# Interface replacements in an antibody Fv against a TIGR02647 family protein

The starting design was a 234-residue antibody Fv, modelled against a patch of helices and loops on a TIGR02647 family protein from Gammaproteobacteria.

Target: MPYHDNVVDELNLLVKFNLRSMQEGIKVHHDAEISLVEAAERLHSKGMITQIDGGYLTDRGVETAEKAHALVAALEVKMY

Starting Fv: VH: QVQLVQSGAEVKKPGSSVKVSCKASGGTSNNYPIKWVRQAPGQGLEWMGGIMPSNGLADYNQRFKGRVTITADESTSTAYMELSSLRSEDTAVYYCARSDYSRGQPIGLAYWGQGTLVTVSS VL: DIVMTQTPLSLSVTPGQPASISCRSSQSLLDELGFNYLHWYLQKPGQSPQLLIYFASNRFSGVPDRFSGSGSGTDFTLKISRVEAEDVGVYYCMQKRKTPKTFGQGTKLEIK

This is the structural model for those sequences.
Amino acid sequence: MPYHDNVVDELNLLVKFNLRSMQEGIKVHHDAEISLVEAAERLHSKGMITQIDGGYLTDRGVETAEKAHALVAALEVKMY
Amino acid sequence: QVQLVQSGAEVKKPGSSVKVSCKASGGTSNNYPIKWVRQAPGQGLEWMGGIMPSNGLADYNQRFKGRVTITADESTSTAYMELSSLRSEDTAVYYCARSDYSRGQPIGLAYWGQGTLVTVSS
Amino acid sequence: DIVMTQTPLSLSVTPGQPASISCRSSQSLLDELGFNYLHWYLQKPGQSPQLLIYFASNRFSGVPDRFSGSGSGTDFTLKISRVEAEDVGVYYCMQKRKTPKTFGQGTKLEIK
Repeated sequence: MPYHDNVVDELNLLVKFNLRSMQEGIKVHHDAEISLVEAAERLHSKGMITQIDGGYLTDRGVETAEKAHALVAALEVKMY
Repeated sequence: QVQLVQSGAEVKKPGSSVKVSCKASGGTSNNYPIKWVRQAPGQGLEWMGGIMPSNGLADYNQRFKGRVTITADESTSTAYMELSSLRSEDTAVYYCARSDYSRGQPIGLAYWGQGTLVTVSS
Repeated sequence: DIVMTQTPLSLSVTPGQPASISCRSSQSLLDELGFNYLHWYLQKPGQSPQLLIYFASNRFSGVPDRFSGSGSGTDFTLKISRVEAEDVGVYYCMQKRKTPKTFGQGTKLEIK
């Protein structure tokens, strides 16, 4: 099956963690784009992030984000 | 500062169950994931599983699947670990613990409860 | 499961002397991004464990700089440059590269 838009949005948010440029966790403000707000809510419900609007990666979230980074690296030779 | 306070020591018979509580307080959020680790007398540390109190999602070490149930009450910031079908080998100190975070990810179990001794004897 | 093997299991050190504890994992703890998922804990007598080192080499807040961690992949070392009386206890390495998380069997540090 192809990748659904919801999964792509979740992956895009997950890989924002552990980026070299991030100093702290992530906060998705209530007035951000609705697809991003909903992606954070779904990641939280799946146990990937610590707060419904972002926060930090959980242990499970780190494992998932690592896999996402590895897939992107295999398909592209770029730095995040 | 973040504090984890556990319920008191228990003496149990084989075949029964025990439920240990762990209340988080003093943090900016008291509903971050809680992990459970046990230590048999004179032995090392063994990870049992954990829970995210805000959504109730738990994970388990497969060695304990079927005997351990981890739950939480978000409204009281309390996690619970219940171990059933107790055997003498389950005599241990049971700890709850919580990670600290840096650069968006967990960096290790920085906050630990005081431990709860569970003694299983006939 | 990833097996974590510590050596030595017991260590007796004269105060002021260095100490070194080895931890070996049965699988690499290094991820594609360069993180080693290896933490060190100290359990002082009668106390809960406390975090010392995270991601192999980073000291946790409040940990004295006489403690240092090194290594990568499958071989890791915790060093104490000058052992003090307060350093007595059992040291554990722990991996979180793969579920289930596993600890080494522990290294007991004593003062002679």

Nothing here was measured: all structures were predicted, and each outcome came from comparing computed interfaces. HC and LC mark the antibody's heavy and light chains, numbered sequentially rather than by an antibody scheme.

The heavy chain sat on target Thr50 and Tyr56, with CDR-H2 hydrogen bonding to target His44. HC Lys35, LC Lys96 and LC Lys101 all formed salt bridges with target Asp59. The light chain lay along a helix, where target Glu66 met both basic LC Arg97 and acidic LC Asp31. Each mutant was made from, and compared with, the best design so far, called the baseline.

## HC Y101R + HC P106R

In CDR-H3, HC Tyr101 rested on target Thr50 and Tyr56, and HC Pro106 on target Thr58, Asp59 and Val62. Per the model, binding moved downward from the baseline. The mutant could not be placed reliably, so its contacts were unknown. Trading two rings for flexible, charged chains may have cost packing.

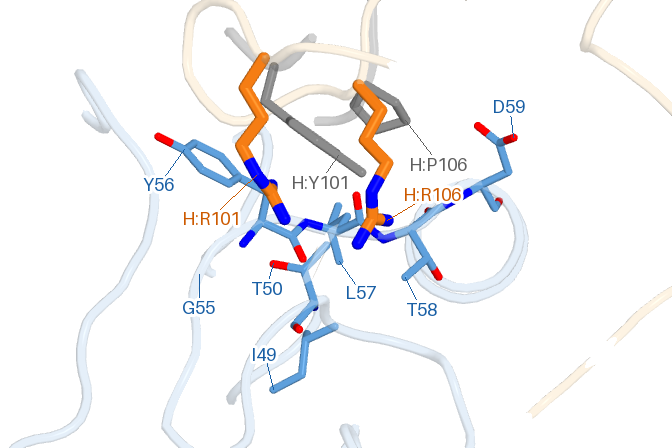
HC Y101R + HC P106R overlaid on the earlier pose near target Thr50, Tyr56 and Asp59, with old side chains gray, new ones orange and target residues blue. Only one of the repeated predictions is pictured each time, with dashes for its possible hydrogen bonds; the discussion ignores those that don't recur across predictions.

## HC L57V + HC G104T

HC Leu57 in CDR-H2 touched target Lys46, while HC Gly104 in CDR-H3 shared a backbone hydrogen bond with target Leu57. This variant was predicted to bind less avidly than the baseline. No trustworthy pose emerged. Threonine may have resisted a backbone shape open to glycine, though the replacements were not separated.

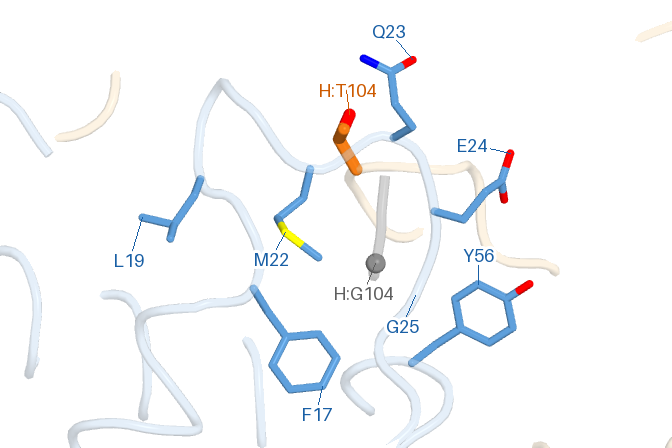
HC G104T overlaid on the earlier pose near target Leu19, Met22 and Tyr56.

## HC Y32T + HC R103L

HC Tyr32 in CDR-H1 hydrogen bonded to target Gln51 and leaned on target Tyr56. HC Arg103 in CDR-H3 only grazed the area around target Met22. The pair was expected to weaken the complex. Its geometry was uncertain, but threonine was plausibly too short to stand in for the aromatic ring.

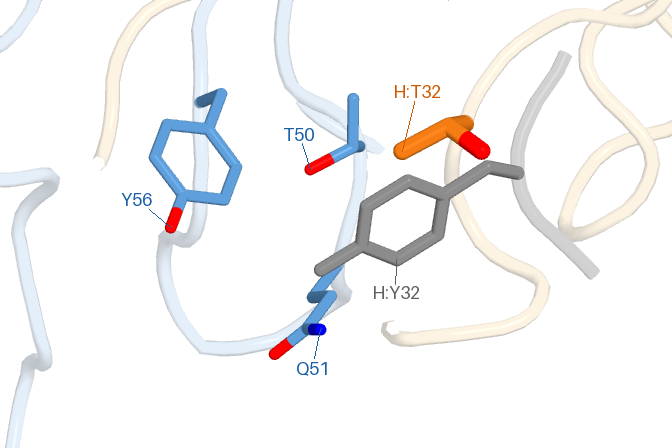
HC Y32T overlaid on the earlier pose near target Thr50, Gln51 and Tyr56.

## HC Y101P + LC R97H

HC Tyr101 covered target Thr50 and Tyr56, and LC Arg97 in CDR-L3 paired with target Glu66. In the prediction, these replacements appeared to impair binding. The model settled on no clear arrangement. Proline constrains the backbone and histidine is mostly neutral, so either loop shape or charge pairing could have suffered.

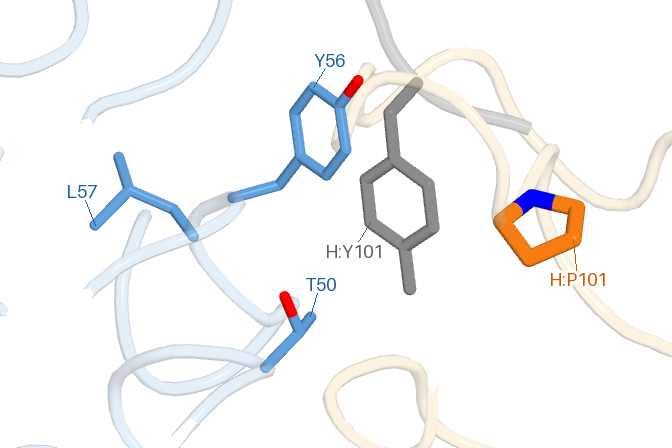
HC Y101P overlaid on the earlier pose near target Thr50, Tyr56 and Leu57.

## HC R103N + LC L33Y

HC Arg103 skimmed the target's Met22 loop, and LC Leu33 in CDR-L1 lay against target His69. The model suggested that this pair hindered recognition, so the starting design remained the baseline. Tyrosine may have been too bulky, but without a dependable pose that was only a guess.

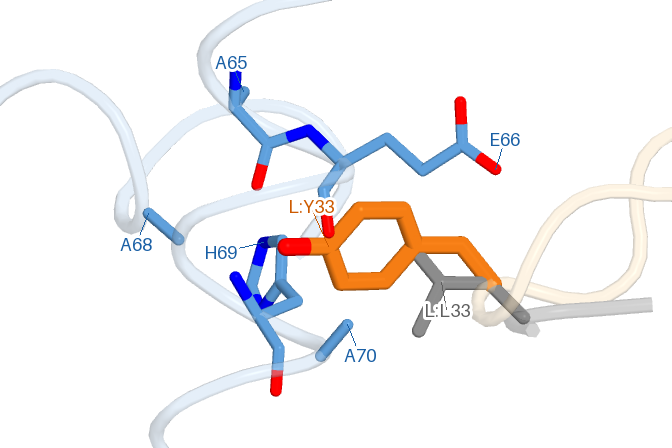
LC L33Y overlaid on the earlier pose near target Glu66, His69 and Ala70.

## HC M52L + LC D31S

HC Met52 in CDR-H2 contacted target Gly47, Thr50 and Thr58. LC Asp31 in CDR-L1 held its negative charge against target Glu66. Predicted binding improved greatly, and this mutant became the baseline.

HC Leu52 kept the contact with target Thr50. LC Ser31 and LC Tyr37 both hydrogen bonded to target Glu66, which lost its salt bridge to LC Arg97. Relief of repulsion between carboxylates was a likely reason, although the leucine may have contributed.

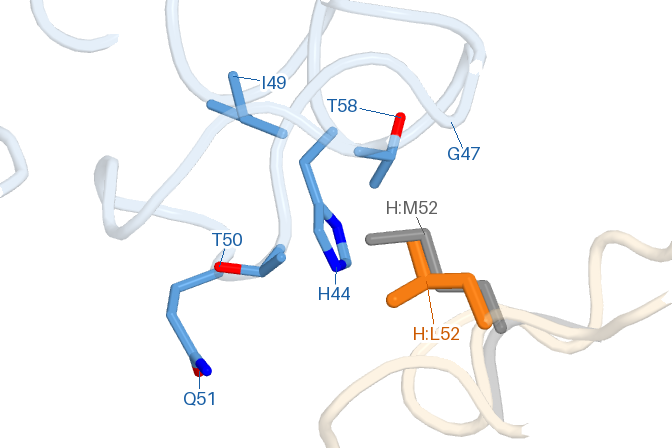
HC M52L near target Gly47, Thr50 and Thr58.

## LC L33V + LC Y37R

LC Leu33 now touched target Leu19, Glu66 and His69. LC Tyr37, also in CDR-L1, covered target Val62 and hydrogen bonded to target Glu66. Per the model, binding moved neither up nor down, and the baseline stayed.

LC Val33 kept the same neighbors and added a backbone hydrogen bond to target Arg20. LC Arg37 formed a salt bridge with target Glu66, perhaps offset by loss of the one between LC Lys101 and target Asp59.

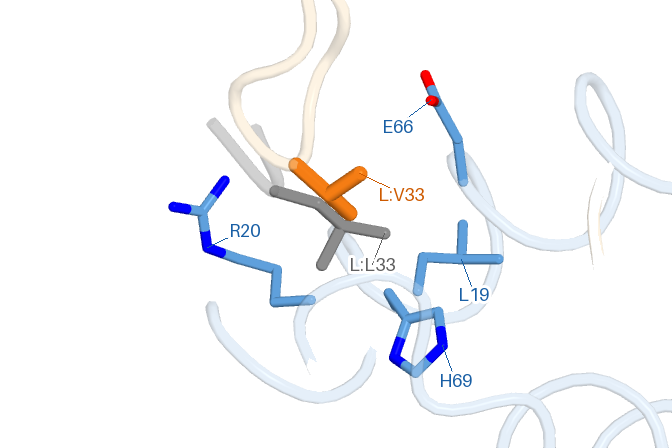
LC L33V near target Leu19, Arg20, Glu66 and His69.

## LC L33I + LC G34E

LC Leu33 sat among target Leu19, Glu66 and His69, while LC Gly34 had no consistent partner. The variant was predicted to bind about as well as the baseline and was not kept. LC Ile33 met target Asn18 and His69, and LC Glu34 found no lasting contact. Another aliphatic side chain seemed acceptable at LC position 33.

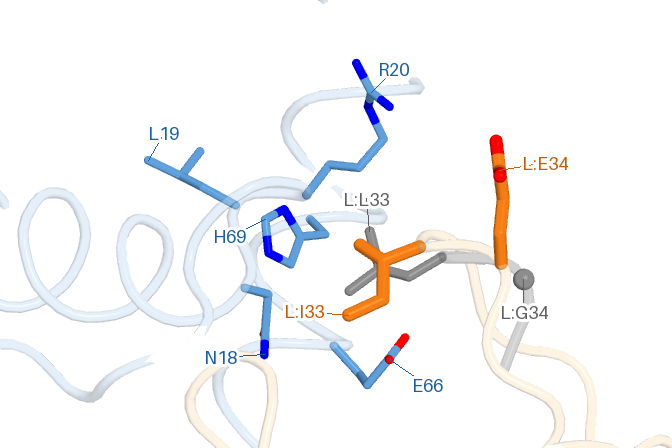
LC L33I + LC G34E near target Asn18, Leu19 and His69.

## LC L33D + LC R97S

LC Leu33 offered a nonpolar surface to target Leu19, Glu66 and His69, while LC Arg97 only brushed target Glu63. These replacements were expected to weaken the complex severely. No reliable pose was available, but a carboxylate near target Glu66 could have both removed hydrophobic packing and introduced repulsion.

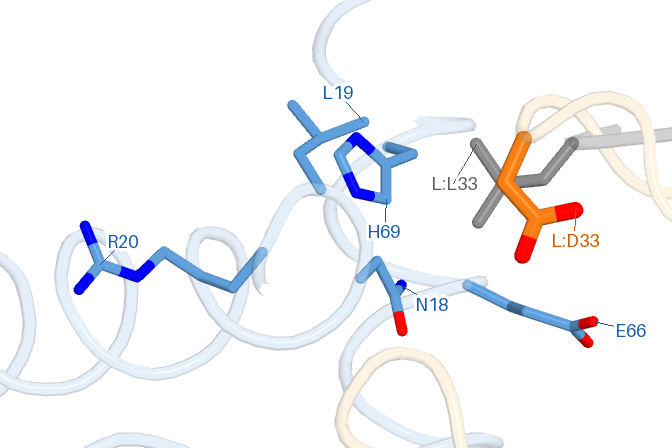
LC L33D near target Leu19, Glu66 and His69.

## HC P106S + LC S31N

HC Pro106 rested on target Thr58, and LC Ser31 hydrogen bonded to target Glu66. The pair appeared to impair modelled binding.

HC Ser106 scarcely reached target Leu57 and Asp59. LC Asn31 touched target Glu66 without a hydrogen bond, LC Tyr37 lost its contacts, and acidic LC Glu32 came close to that same glutamate. Both loops probably fitted less well.

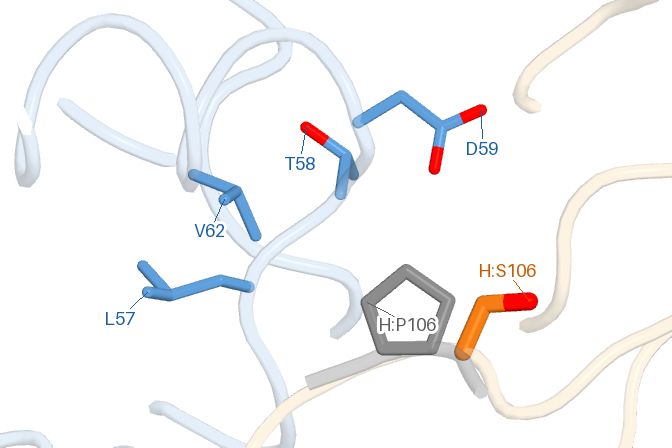
HC P106S near target Leu57, Thr58 and Asp59.

## LC E32Q + LC Y37R

LC Glu32 lay against target Ala70, and LC Tyr37 engaged target Val62 and Glu66. The model suggested that recognition was unaffected, leaving the baseline in place. LC Gln32 kept its neighbor, so that charge seemed dispensable. LC Arg37 again paired with target Glu66 while LC Lys101 lost its bridge to target Asp59, possibly an even trade.

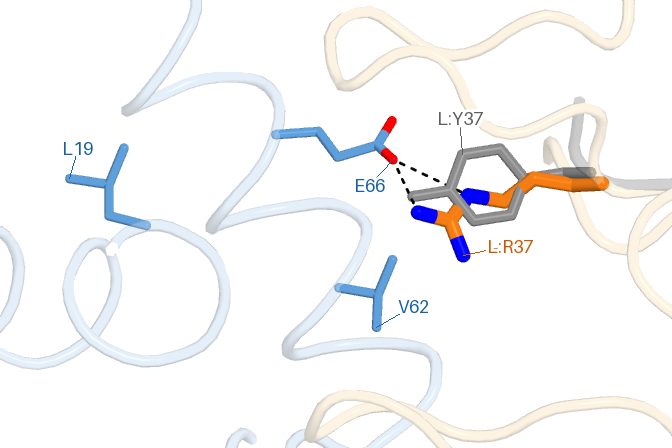
LC Y37R near target Leu19, Val62 and Glu66.

## HC L57V + LC K96S

HC Leu57 contacted target Lys46 and Arg60, and LC Lys96 in CDR-L3 bridged to target Asp59. Predicted binding improved, and both replacements were carried forward.

HC Val57 settled on target Gly47, and HC Asp59 gained a salt bridge with target Arg60. LC Ser96 made no stable contact, and LC Lys101 also gave up its bridge to target Asp59. The shorter valine may have made room for the new ion pair, or thinning a crowded lysine cluster may have helped. HC L57V had fared worse alongside HC G104T, casting suspicion on that threonine, though the backgrounds differed.

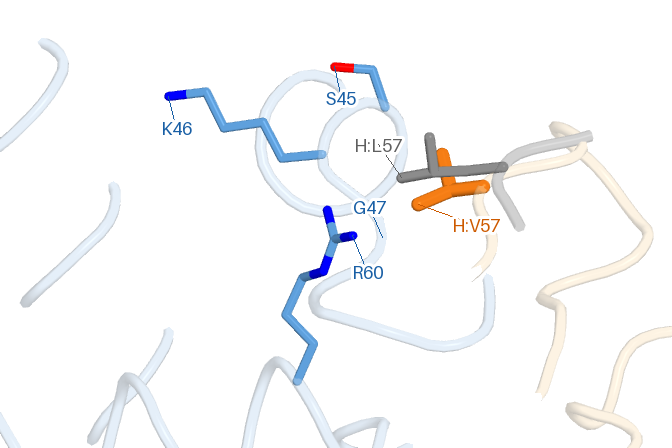
HC L57V near target Lys46, Gly47 and Arg60.

## HC S54H + LC S31Y

HC Ser54 in CDR-H2 hydrogen bonded to target His44, as LC Ser31 did to target Glu66. Per the model, binding moved in neither direction, and the baseline stayed. Each new ring rested against the serine's former partner, so added surface contact may have compensated for the lost hydrogen bonds.

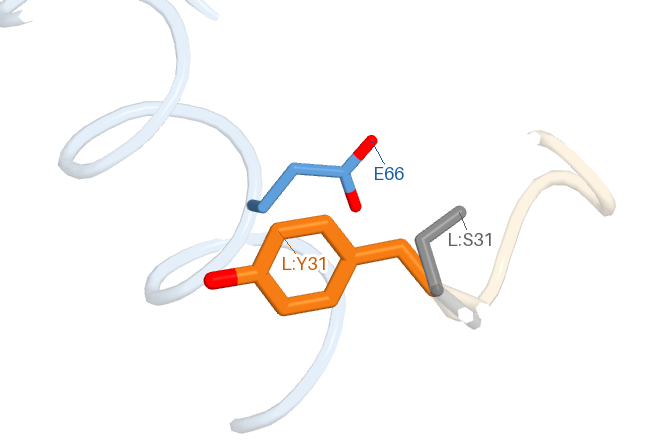
LC S31Y beside target Glu66.

## HC K35A + LC Y37K

HC Lys35 in CDR-H1 supplied the remaining salt bridge to target Asp59, and LC Tyr37 held target Val62 and Glu66. This variant was predicted to bind far less avidly than the baseline.

HC Ala35 had no steady partner, and LC Lys37 hardly reached target Val62. HC Pro33 and HC Gly104 also lost contacts. Salt bridges returned at LC Arg97 and LC Lys101, but apparently could not replace what was removed.

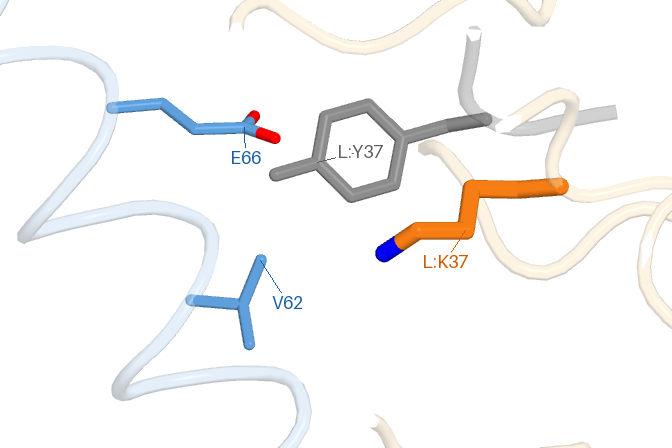
LC Y37K near target Val62 and Glu66.

## LC Y37R + LC K101V

LC Tyr37 lay across target Val62 and Glu66, and LC Lys101 in CDR-L3 still touched target Asp59. The pair was expected to weaken the complex. LC Arg37 bridged to target Glu66, while LC Val101 lost touch with the target. Since LC Y37R had been tolerated twice, the valine was the likelier cause, although the baseline had since changed.

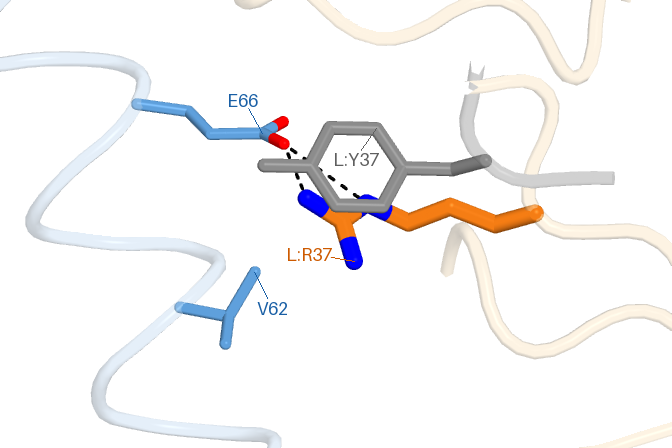
LC Y37R near target Val62 and Glu66.

## HC P106H + LC K98V

HC Pro106 now sat on target Val62, and LC Lys98 in CDR-L3 made glancing contact with target Glu63. These replacements appeared to improve computed binding, and the mutant became the baseline.

HC His106 hydrogen bonded to target Asp59, while LC Val98 stayed peripheral. Backbone hydrogen bonds formed from HC Tyr101 to target Tyr56 and from HC Gln105 to target Ser21, as HC Gly104 and LC Ser31 lost their hydrogen bonds. Histidine may have offered a reach that serine lacked without arginine's length, but none of the three was tested alone.

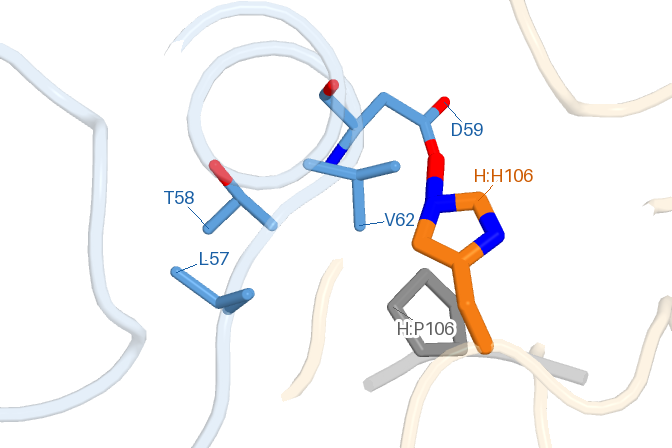
HC P106H near target Thr58, Asp59 and Val62.

## HC R103S + LC S31T

HC Arg103 only brushed target Met22, and LC Ser31 was just in reach of target Glu66. Predicted binding deteriorated sharply.

HC Ser103 made no lasting contact, and LC Thr31 hydrogen bonded to target Glu66. However, CDR-H3 lost its new backbone bonds to target Tyr56 and Ser21. The arginine may have supported the loop's shape, since direct contacts at the replaced positions did not explain the drop.

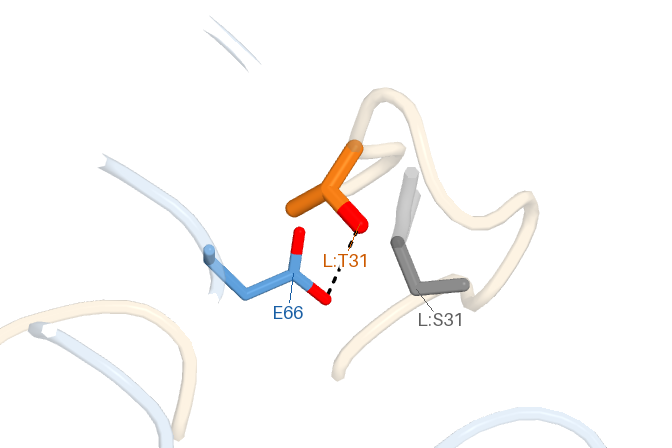
LC S31T beside target Glu66.

## HC M52L + HC L57V + HC P106H + LC D31S + LC K96S + LC K98V

The best design overall carried these six replacements. It had a confidently modelled interface and was predicted to bind far better than the start.

Final Fv: VH: QVQLVQSGAEVKKPGSSVKVSCKASGGTSNNYPIKWVRQAPGQGLEWMGGILPSNGVADYNQRFKGRVTITADESTSTAYMELSSLRSEDTAVYYCARSDYSRGQHIGLAYWGQGTLVTVSS VL: DIVMTQTPLSLSVTPGQPASISCRSSQSLLSELGFNYLHWYLQKPGQSPQLLIYFASNRFSGVPDRFSGSGSGTDFTLKISRVEAEDVGVYYCMQSRVTPKTFGQGTKLEIK

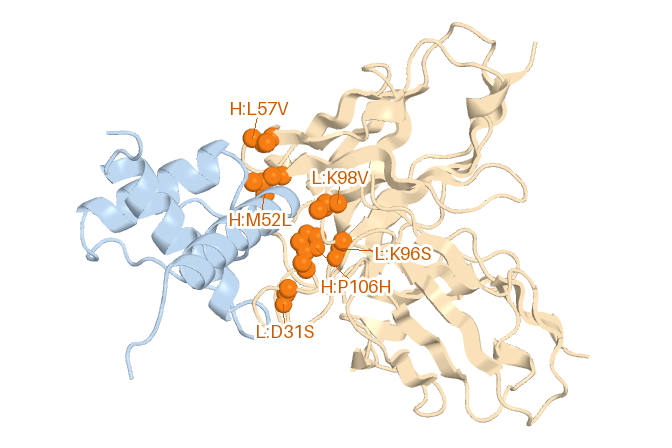
The whole final complex, with the target pale blue, the binder pale orange and side chains that differ from the start as orange spheres.

## What this target wanted from a binder

The predictions favored hydrogen bond donors and selected positive charges facing the target's acids: HC Lys35 and HC His106 at target Asp59, LC Lys101 at target Asp59 and Glu63, and LC Tyr37 and LC Arg97 at target Glu66, with small, neutral LC Ser31 nearby. More positive charge was not automatically better, since LC Lys96 was dispensable and LC Arg37 brought no gain.

For packing, they favored aromatic HC Tyr32 and HC Tyr101 on target Tyr56, HC Leu52 on target Thr50, compact HC Val57 on target Gly47, and an aliphatic residue at LC position 33 against target His69.

They argued against aspartate at LC positions 31 and 33, and against replacing HC Gly104 or HC Arg103. Every mutant lacking that arginine was predicted to bind worse, despite its faint contacts. Because all replacements came in pairs, these preferences for single positions remained inferences.